Scientist: The target is an L,D-TPase catalytic domain-containing protein from Acidithiobacillus.

Target sequence: MLFGALDFLATNSGKWILHSLTNTGVPGANTPNGTWAVYARFPSTRMTGCFPHGECYNDPDVRFVNYFWDGRAVHYFPRLAYGFRQSNGCVELPLKAAQRAYGMIHIGTPVTVMP

Starting binder: QSLLEYLRSGKAPYYLEIYKPDPSDPSKFIPPAMAFIKSAREALEYAEEALRAYRENGVDVKKLRLILYLPDEGELKEVSAEELMRRLRERARQ

Modelled complex:
Amino acid sequence: MLFGALDFLATNSGKWILHSLTNTGVPGANTPNGTWAVYARFPSTRMTGCFPHGECYNDPDVRFVNYFWDGRAVHYFPRLAYGFRQSNGCVELPLKAAQRAYGMIHIGTPVTVMP
Amino acid sequence: QSLLEYLRSGKAPYYLEIYKPDPSDPSKFIPPAMAFIKSAREALEYAEEALRAYRENGVDVKKLRLILYLPDEGELKEVSAEELMRRLRERARQ
């Protein structure tokens, strides 16, 4: 379960069991607010998408991926900093947090994205 | 459509790209944050958010490479963090 823009918090029965900074979508590619159920999971997958002007990206080895809405996922991505709107719509985690989250998340796990 | 053509159309007239600090390191590709923004005020708020996050993560913001598009200038320009803030503050005042 995700709370607050820029913070990733996992909970089990009301207890916080994982906390990490995240990156969410930049202005123009927002991560959708709401509660979404994880529908697909991959230890590694090819991830594609397009920017608003029409150019597209293709990242061949995105790791610890939990899709929750229309191609948006909670996943590992290497960044110099976390904690601000930086992605093209996904919730990006540092490696250790992404690996731990992947071990905790299952199909149907709710992901809540807040402003 | 090219990036510059899209920006000149006015659909999202402000753009900020946060560039990786050392493009000469071929072992580490770090794609930029590419933000498409509708107003000067939102662009200023976003720039403040991004620079704060870099500082909090121990990154020297003077070493960031930043690309800015302003609708009154019509060009993509590389700017320092200081110049980014000055330019956006000027335009966020009405």
């Amino acid at each position: 379960m995700l709370f607050g823009a820029l913070d990733f918090l996992a909970t089990n029965s009301g207890k916080w069991i994982l906390h990490s900074l995240t990156n969410t979508g930049v202005p123009g590619a927002n991560t959708p607010n709401g509660t979404w159920a994880v529908y697909a999971r991959f230890p590694s997958t090819r991830m594609t998408g397009c920017f608003p002007h029409g150019e597209c990206y293709n990242d061949p080895d995105v790791r610890f991926v939990n899709y929750f809405w229309d191609g948006r996922a909670v996943h590992y991505f290497p960044r110099l900093a976390y904690g601000f709107r930086q992605s093209n719509g996904c919730v990006e985690l540092p490696l250790k947090a992404a690996q731990r989250a992947y071990g905790m998340i299952h199909i149907g796990t709710p992901v809540t994205v807040m402003p | 459509q090219s990036l510059l053509e899209y920006l000149r159309s006015g659909k999202a007239p402000y753009y900020l790209e946060i560039y990786k600090p050392d493009p000469s390191d071929p072992s580490k590709f770090i794609p930029p944050a590419m933000a498409f923004i509708k107003s000067a005020r939102e662009a200023l708020e976003y720039a403040e958010e991004a620079l704060r996050a870099y500082r909090e993560n121990g990154v020297d913001v003077k070493k960031l490479r930043l690309i800015l598009y302003l609708p009154d200038e019509g060009e993509l320009k590389e700017v320092s963090a200081e110049e980014l803030m000055r330019r956006l503050r000027e335009r966020a005042r009405q």

Colleague: All structures and binding outcomes here are computed predictions, with nothing measured in an assay.

Scientist: What does E49F do in the binder's second helix?

Colleague: The predicted effect is strongly negative. E49 lies against the target's F84, forms a salt bridge with its R85 and hydrogen-bonds to that residue's backbone. Phenylalanine can make neither polar interaction, which may be why the binder can no longer be placed reliably.

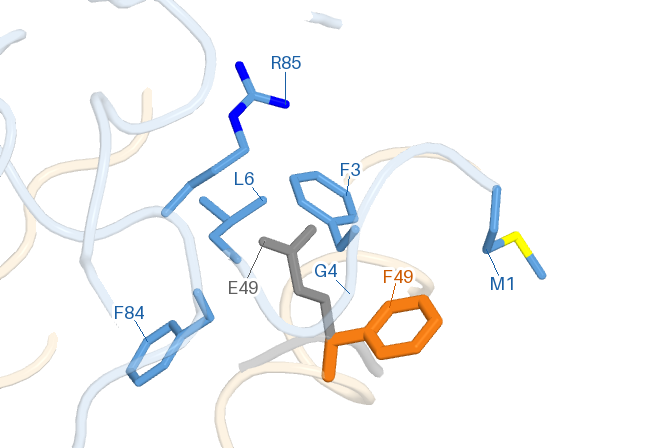
Binder change E49F near target F84 and R85, with the old side chain gray, the new one orange and target residues blue. Each close-up shows one of several predicted models, with close polar atoms joined by dashes; only those that persist from model to model count as bonds in the text.

Scientist: And Y6L, in the first helix?

Colleague: It is far inferior by the score. Tyrosine covers the target's P52 and H53, whereas leucine reaches only P52. Binder S2 gains a hydrogen bond to the H53 backbone, but that apparently cannot replace the aromatic ring.

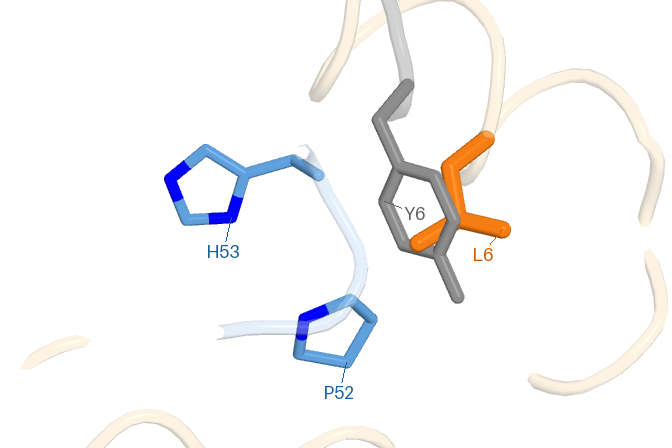
Y6L beside target P52 and H53.

Scientist: What about E42Y/E49Q, both in the second helix?

Colleague: Again the predicted effect is strongly negative. E42 only grazes the target's P27, and glutamine at 49 lacks the charge that pairs with target R85. Losing that charge is a plausible cause, but the placement is uncertain and the two changes cannot be separated.

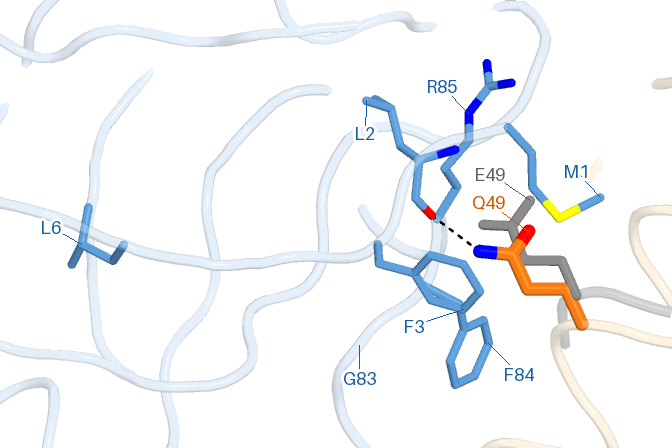
E49Q near target G83, F84 and R85.

Scientist: How does the loop pair K20E/P31R fare?

Colleague: It is superior by the score and becomes the incumbent. K20 has no stable contact, while E20 rests against the target's R79 and L80 and hydrogen-bonds to the L80 backbone. R31 keeps proline's contact with target F77 and its backbone bond to R79, then adds contact with Y57 and a salt bridge to D59, though it sits near R79's like charge. Binder V59 also meets target L80. Either change could be responsible.

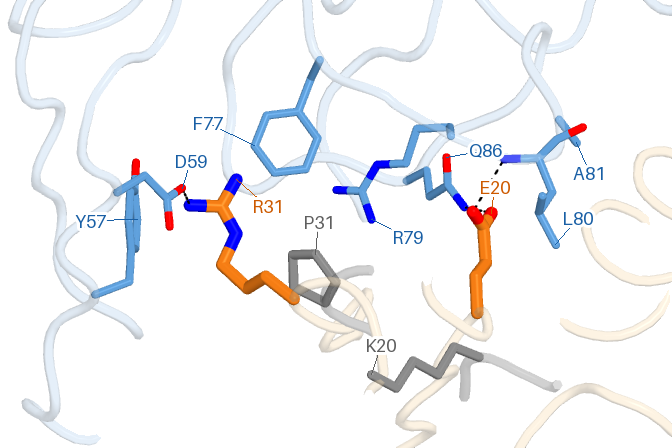
K20E and P31R among target Y57, D59, F77, R79 and L80.

Scientist: From there, L3H/R31V?

Colleague: The predicted effect is negative. In the first helix, H3 stays against the target's H53 and adds a hydrogen bond to its E55. V31 retains target F77 and the R79 backbone bond but gives up Y57 and D59. Binder Y6 and F36 also leave target P52. The lost salt bridge may matter, though it isn't tested alone.

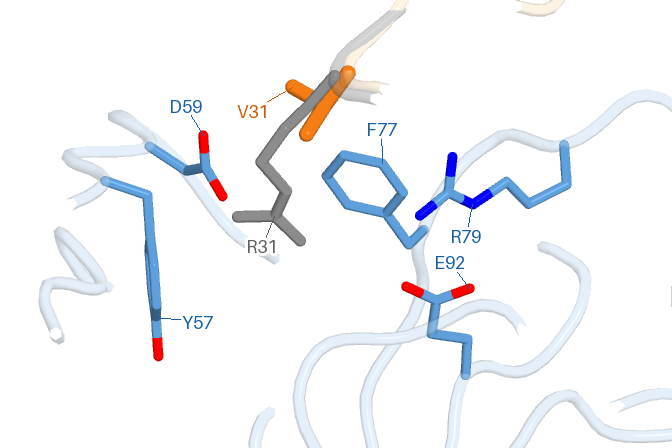
R31V with target Y57, D59, F77 and R79.

Scientist: What happens with I37Y, in the second strand?

Colleague: By the score, it is much inferior. Both side chains touch the target's P27, but with tyrosine, binder F36 loses its backbone hydrogen bond to P27 and binder A35 loses contact there too. The larger ring seems to push the strand off this target loop.

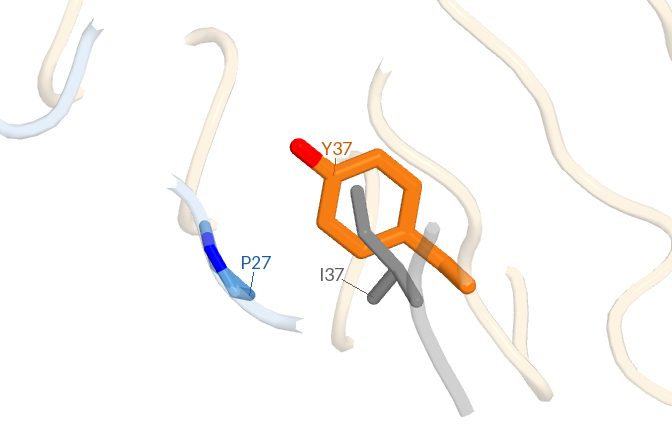
I37Y next to target P27.

Scientist: And M34S, on the same strand?

Colleague: The score is essentially unchanged, so the incumbent stays. Serine still touches the target's F51, suggesting that methionine's long, nonpolar chain is dispensable.

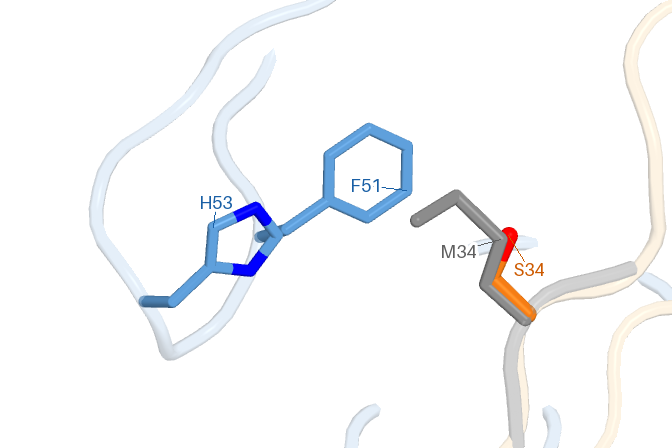
M34S near target F51 and H53.

Scientist: What comes of N57Q/Y69W?

Colleague: Their predicted effect is positive, and both carry forward. In the second helix, Q57 keeps asparagine's contact with the target's A81, and with an extra carbon its amide reaches the backbone of target Y82. Binder position 69, in the third strand, has no lasting target contact before or after. The new hydrogen bond is a tempting explanation, but tryptophan could contribute through the fold.

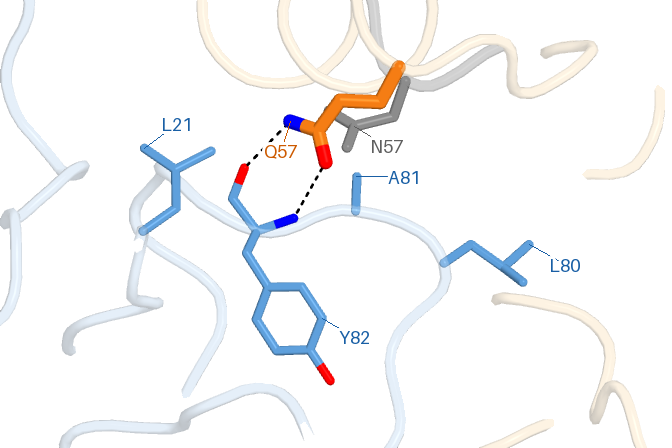
N57Q beside target A81 and Y82.

Scientist: How about Y19D, in the first strand?

Colleague: This round gives a design superior by the score, and a new incumbent. Neither residue holds a contact with the target. Elsewhere, binder P32 meets target F51, and binder M34 and F36 meet H53, while binder Y6 leaves target P52 and binder P21 leaves L80. The effect looks indirect, and these shifts don't establish its cause.

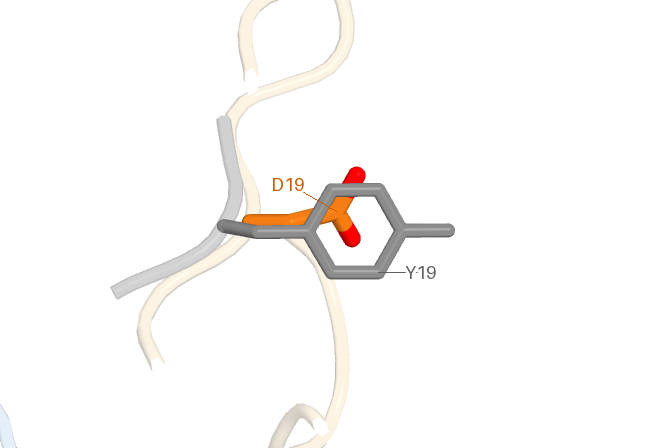
Y19D, with no target residue near enough to draw.

Scientist: What does E20W/Y46M do?

Colleague: It has a large negative predicted effect. W20 touches the target's R79, L80 and Q86 but lacks glutamate's bond to the L80 backbone. In the second helix, Y46 lies against target P27 and R85 and hydrogen-bonds to the R85 backbone; methionine touches only V26 and P27. Both changes trade a hydrogen bond for nonpolar contact, and either could be costly.

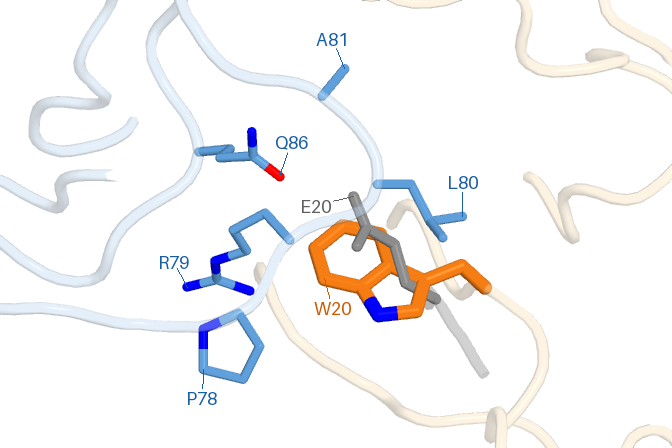
E20W near target R79, L80 and Q86.

Scientist: And Y54F, in the second helix?

Colleague: It is inferior by the score. The ring still sits against the target's L80, A81 and F84, but without the hydroxyl its hydrogen bond to target Q86 disappears. That bond appears useful, since even a new salt bridge between binder E20 and target R79 doesn't compensate.

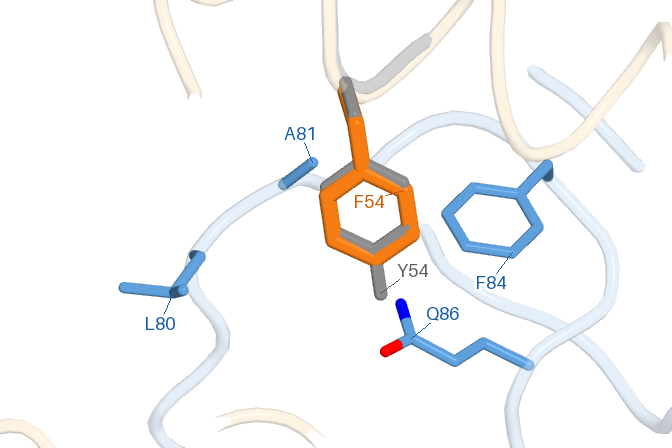
Y54F among target L80, A81, F84 and Q86.

Scientist: What about Q1T/A53V?

Colleague: The predicted effect is neutral, and neither is kept. Binder residue 1 only brushes the target around H53 and E55 either way. In the second helix, V53 adds target G83 to alanine's contact with F84, and binder I18 and Y46 also reach F84. However, binder E49 loses both polar links to target R85. Gains may offset losses, so those links seem not to be indispensable in every setting.

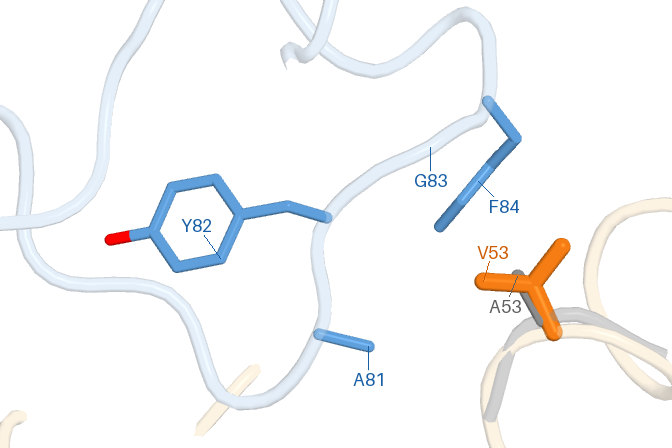
A53V beside target G83 and F84.

Scientist: How does A33N/Y46S come out?

Colleague: Far inferior by the score. In the second strand, N33 touches the target's Q86 as alanine does. S46 loses target R85 and scarcely reaches P27. Removing the ring that spans those two loops is a likely cost, but the bulkier asparagine may hurt too.

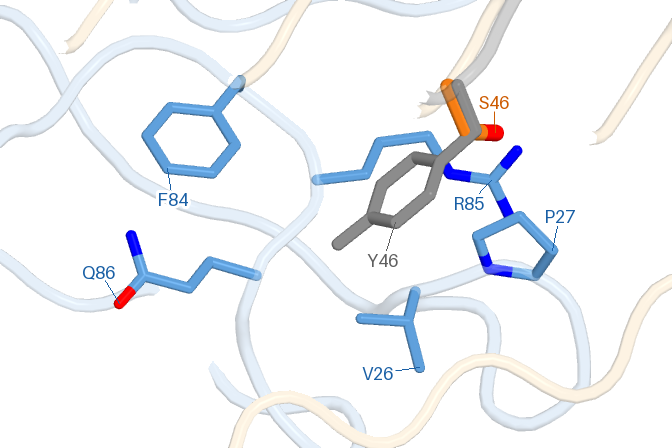
Y46S with target P27 and R85.

Scientist: And A33M alone?

Colleague: Its predicted effect is sharply negative. Methionine keeps the target's Q86 and adds V26, so lost contacts don't explain it. Perhaps space is tight here, which would also fit the asparagine round.

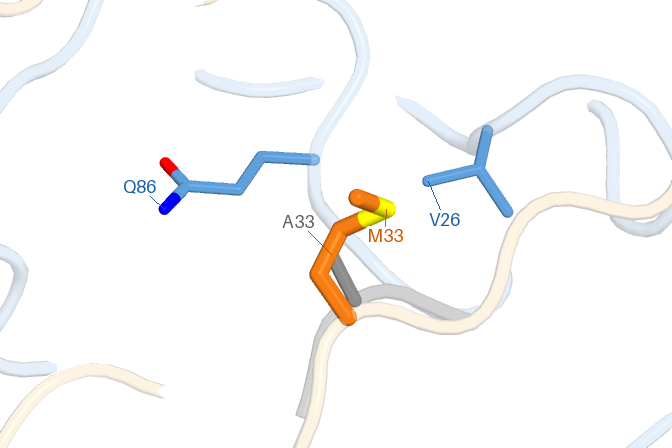
A33M near target V26 and Q86.

Scientist: What does R31Q/A50S give?

Colleague: A design inferior by the score. Q31 keeps the target's F77 and the R79 backbone bond, but loses Y57 and replaces the D59 salt bridge with a hydrogen bond. In the second helix, S50 still touches target F84, putting a hydroxyl beside a nonpolar ring. As with valine at 31, a preference for arginine fits, but the accompanying change could be responsible.

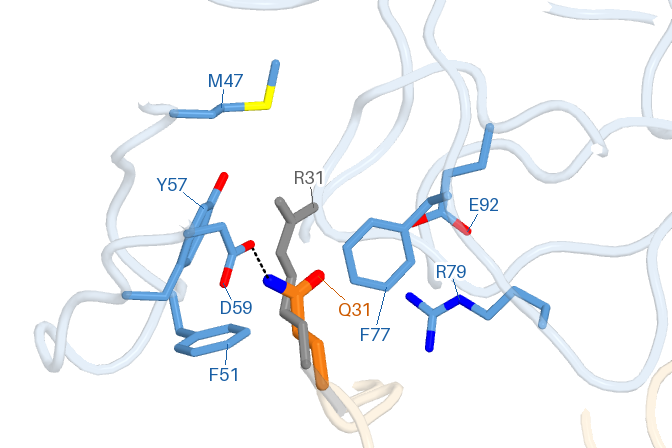
R31Q among target Y57, D59, F77 and R79.

Scientist: And E20Q/A35E?

Colleague: The predicted effect is heavily negative. Q20 keeps the bond to the target's L80 backbone and gains one to Q86, but leaves R79. E35, in the second strand, puts a charge against the target's nonpolar V26 and P27, where alanine sits. Binder E49 also loses its bond to the target R85 backbone. Partly burying a carboxylate could be expensive, though neither change is isolated.

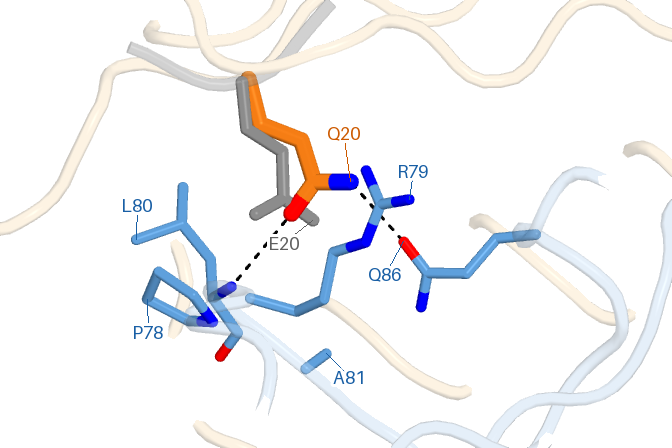
E20Q near target R79, L80 and Q86.

Scientist: Which design is best overall?

Colleague: The one carrying Y19D/K20E/P31R/N57Q/Y69W. It is far superior to the start by the score, and its interface is confidently predicted.

Final binder: QSLLEYLRSGKAPYYLEIDEPDPSDPSKFIRPAMAFIKSAREALEYAEEALRAYREQGVDVKKLRLILWLPDEGELKEVSAEELMRRLRERARQ

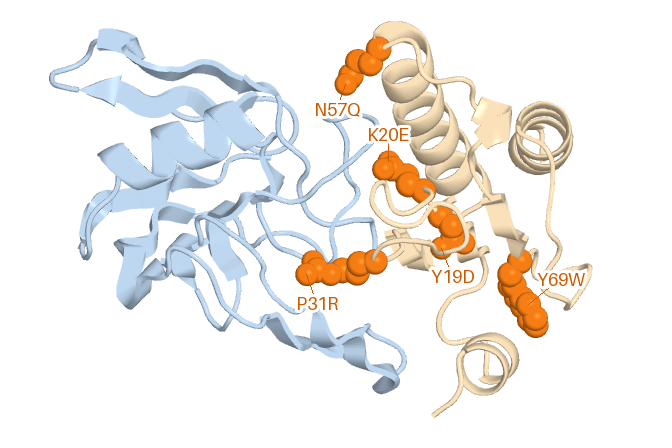
The final complex, with the target pale blue, the binder pale orange and side chains that differ from the start as orange spheres.

Scientist: So what does this target want from a binder?

Colleague: The predictions favor a binder strand fitted closely against the target's V26, P27 and Q86, with alanine at 33, isoleucine at 37 and the backbone of F36 bonded to P27. Alanine at 35 probably helps, while position 34 tolerates serine. Tyrosine is preferred at binder 6, beside target H53, and at binder 54, where its hydroxyl reaches target Q86.

They also favor glutamate over phenylalanine at binder 49, facing target R85. On evidence from paired changes only, they favor binder Y46 across target P27 and R85, binder R31 against target D59, and binder E20 and Q57 bonding to the target backbone at L80 and Y82. Aspartate at binder 19 appears to help indirectly.

They argue against extra bulk at binder 33 and 37, and against giving up polar interactions merely for nonpolar contact.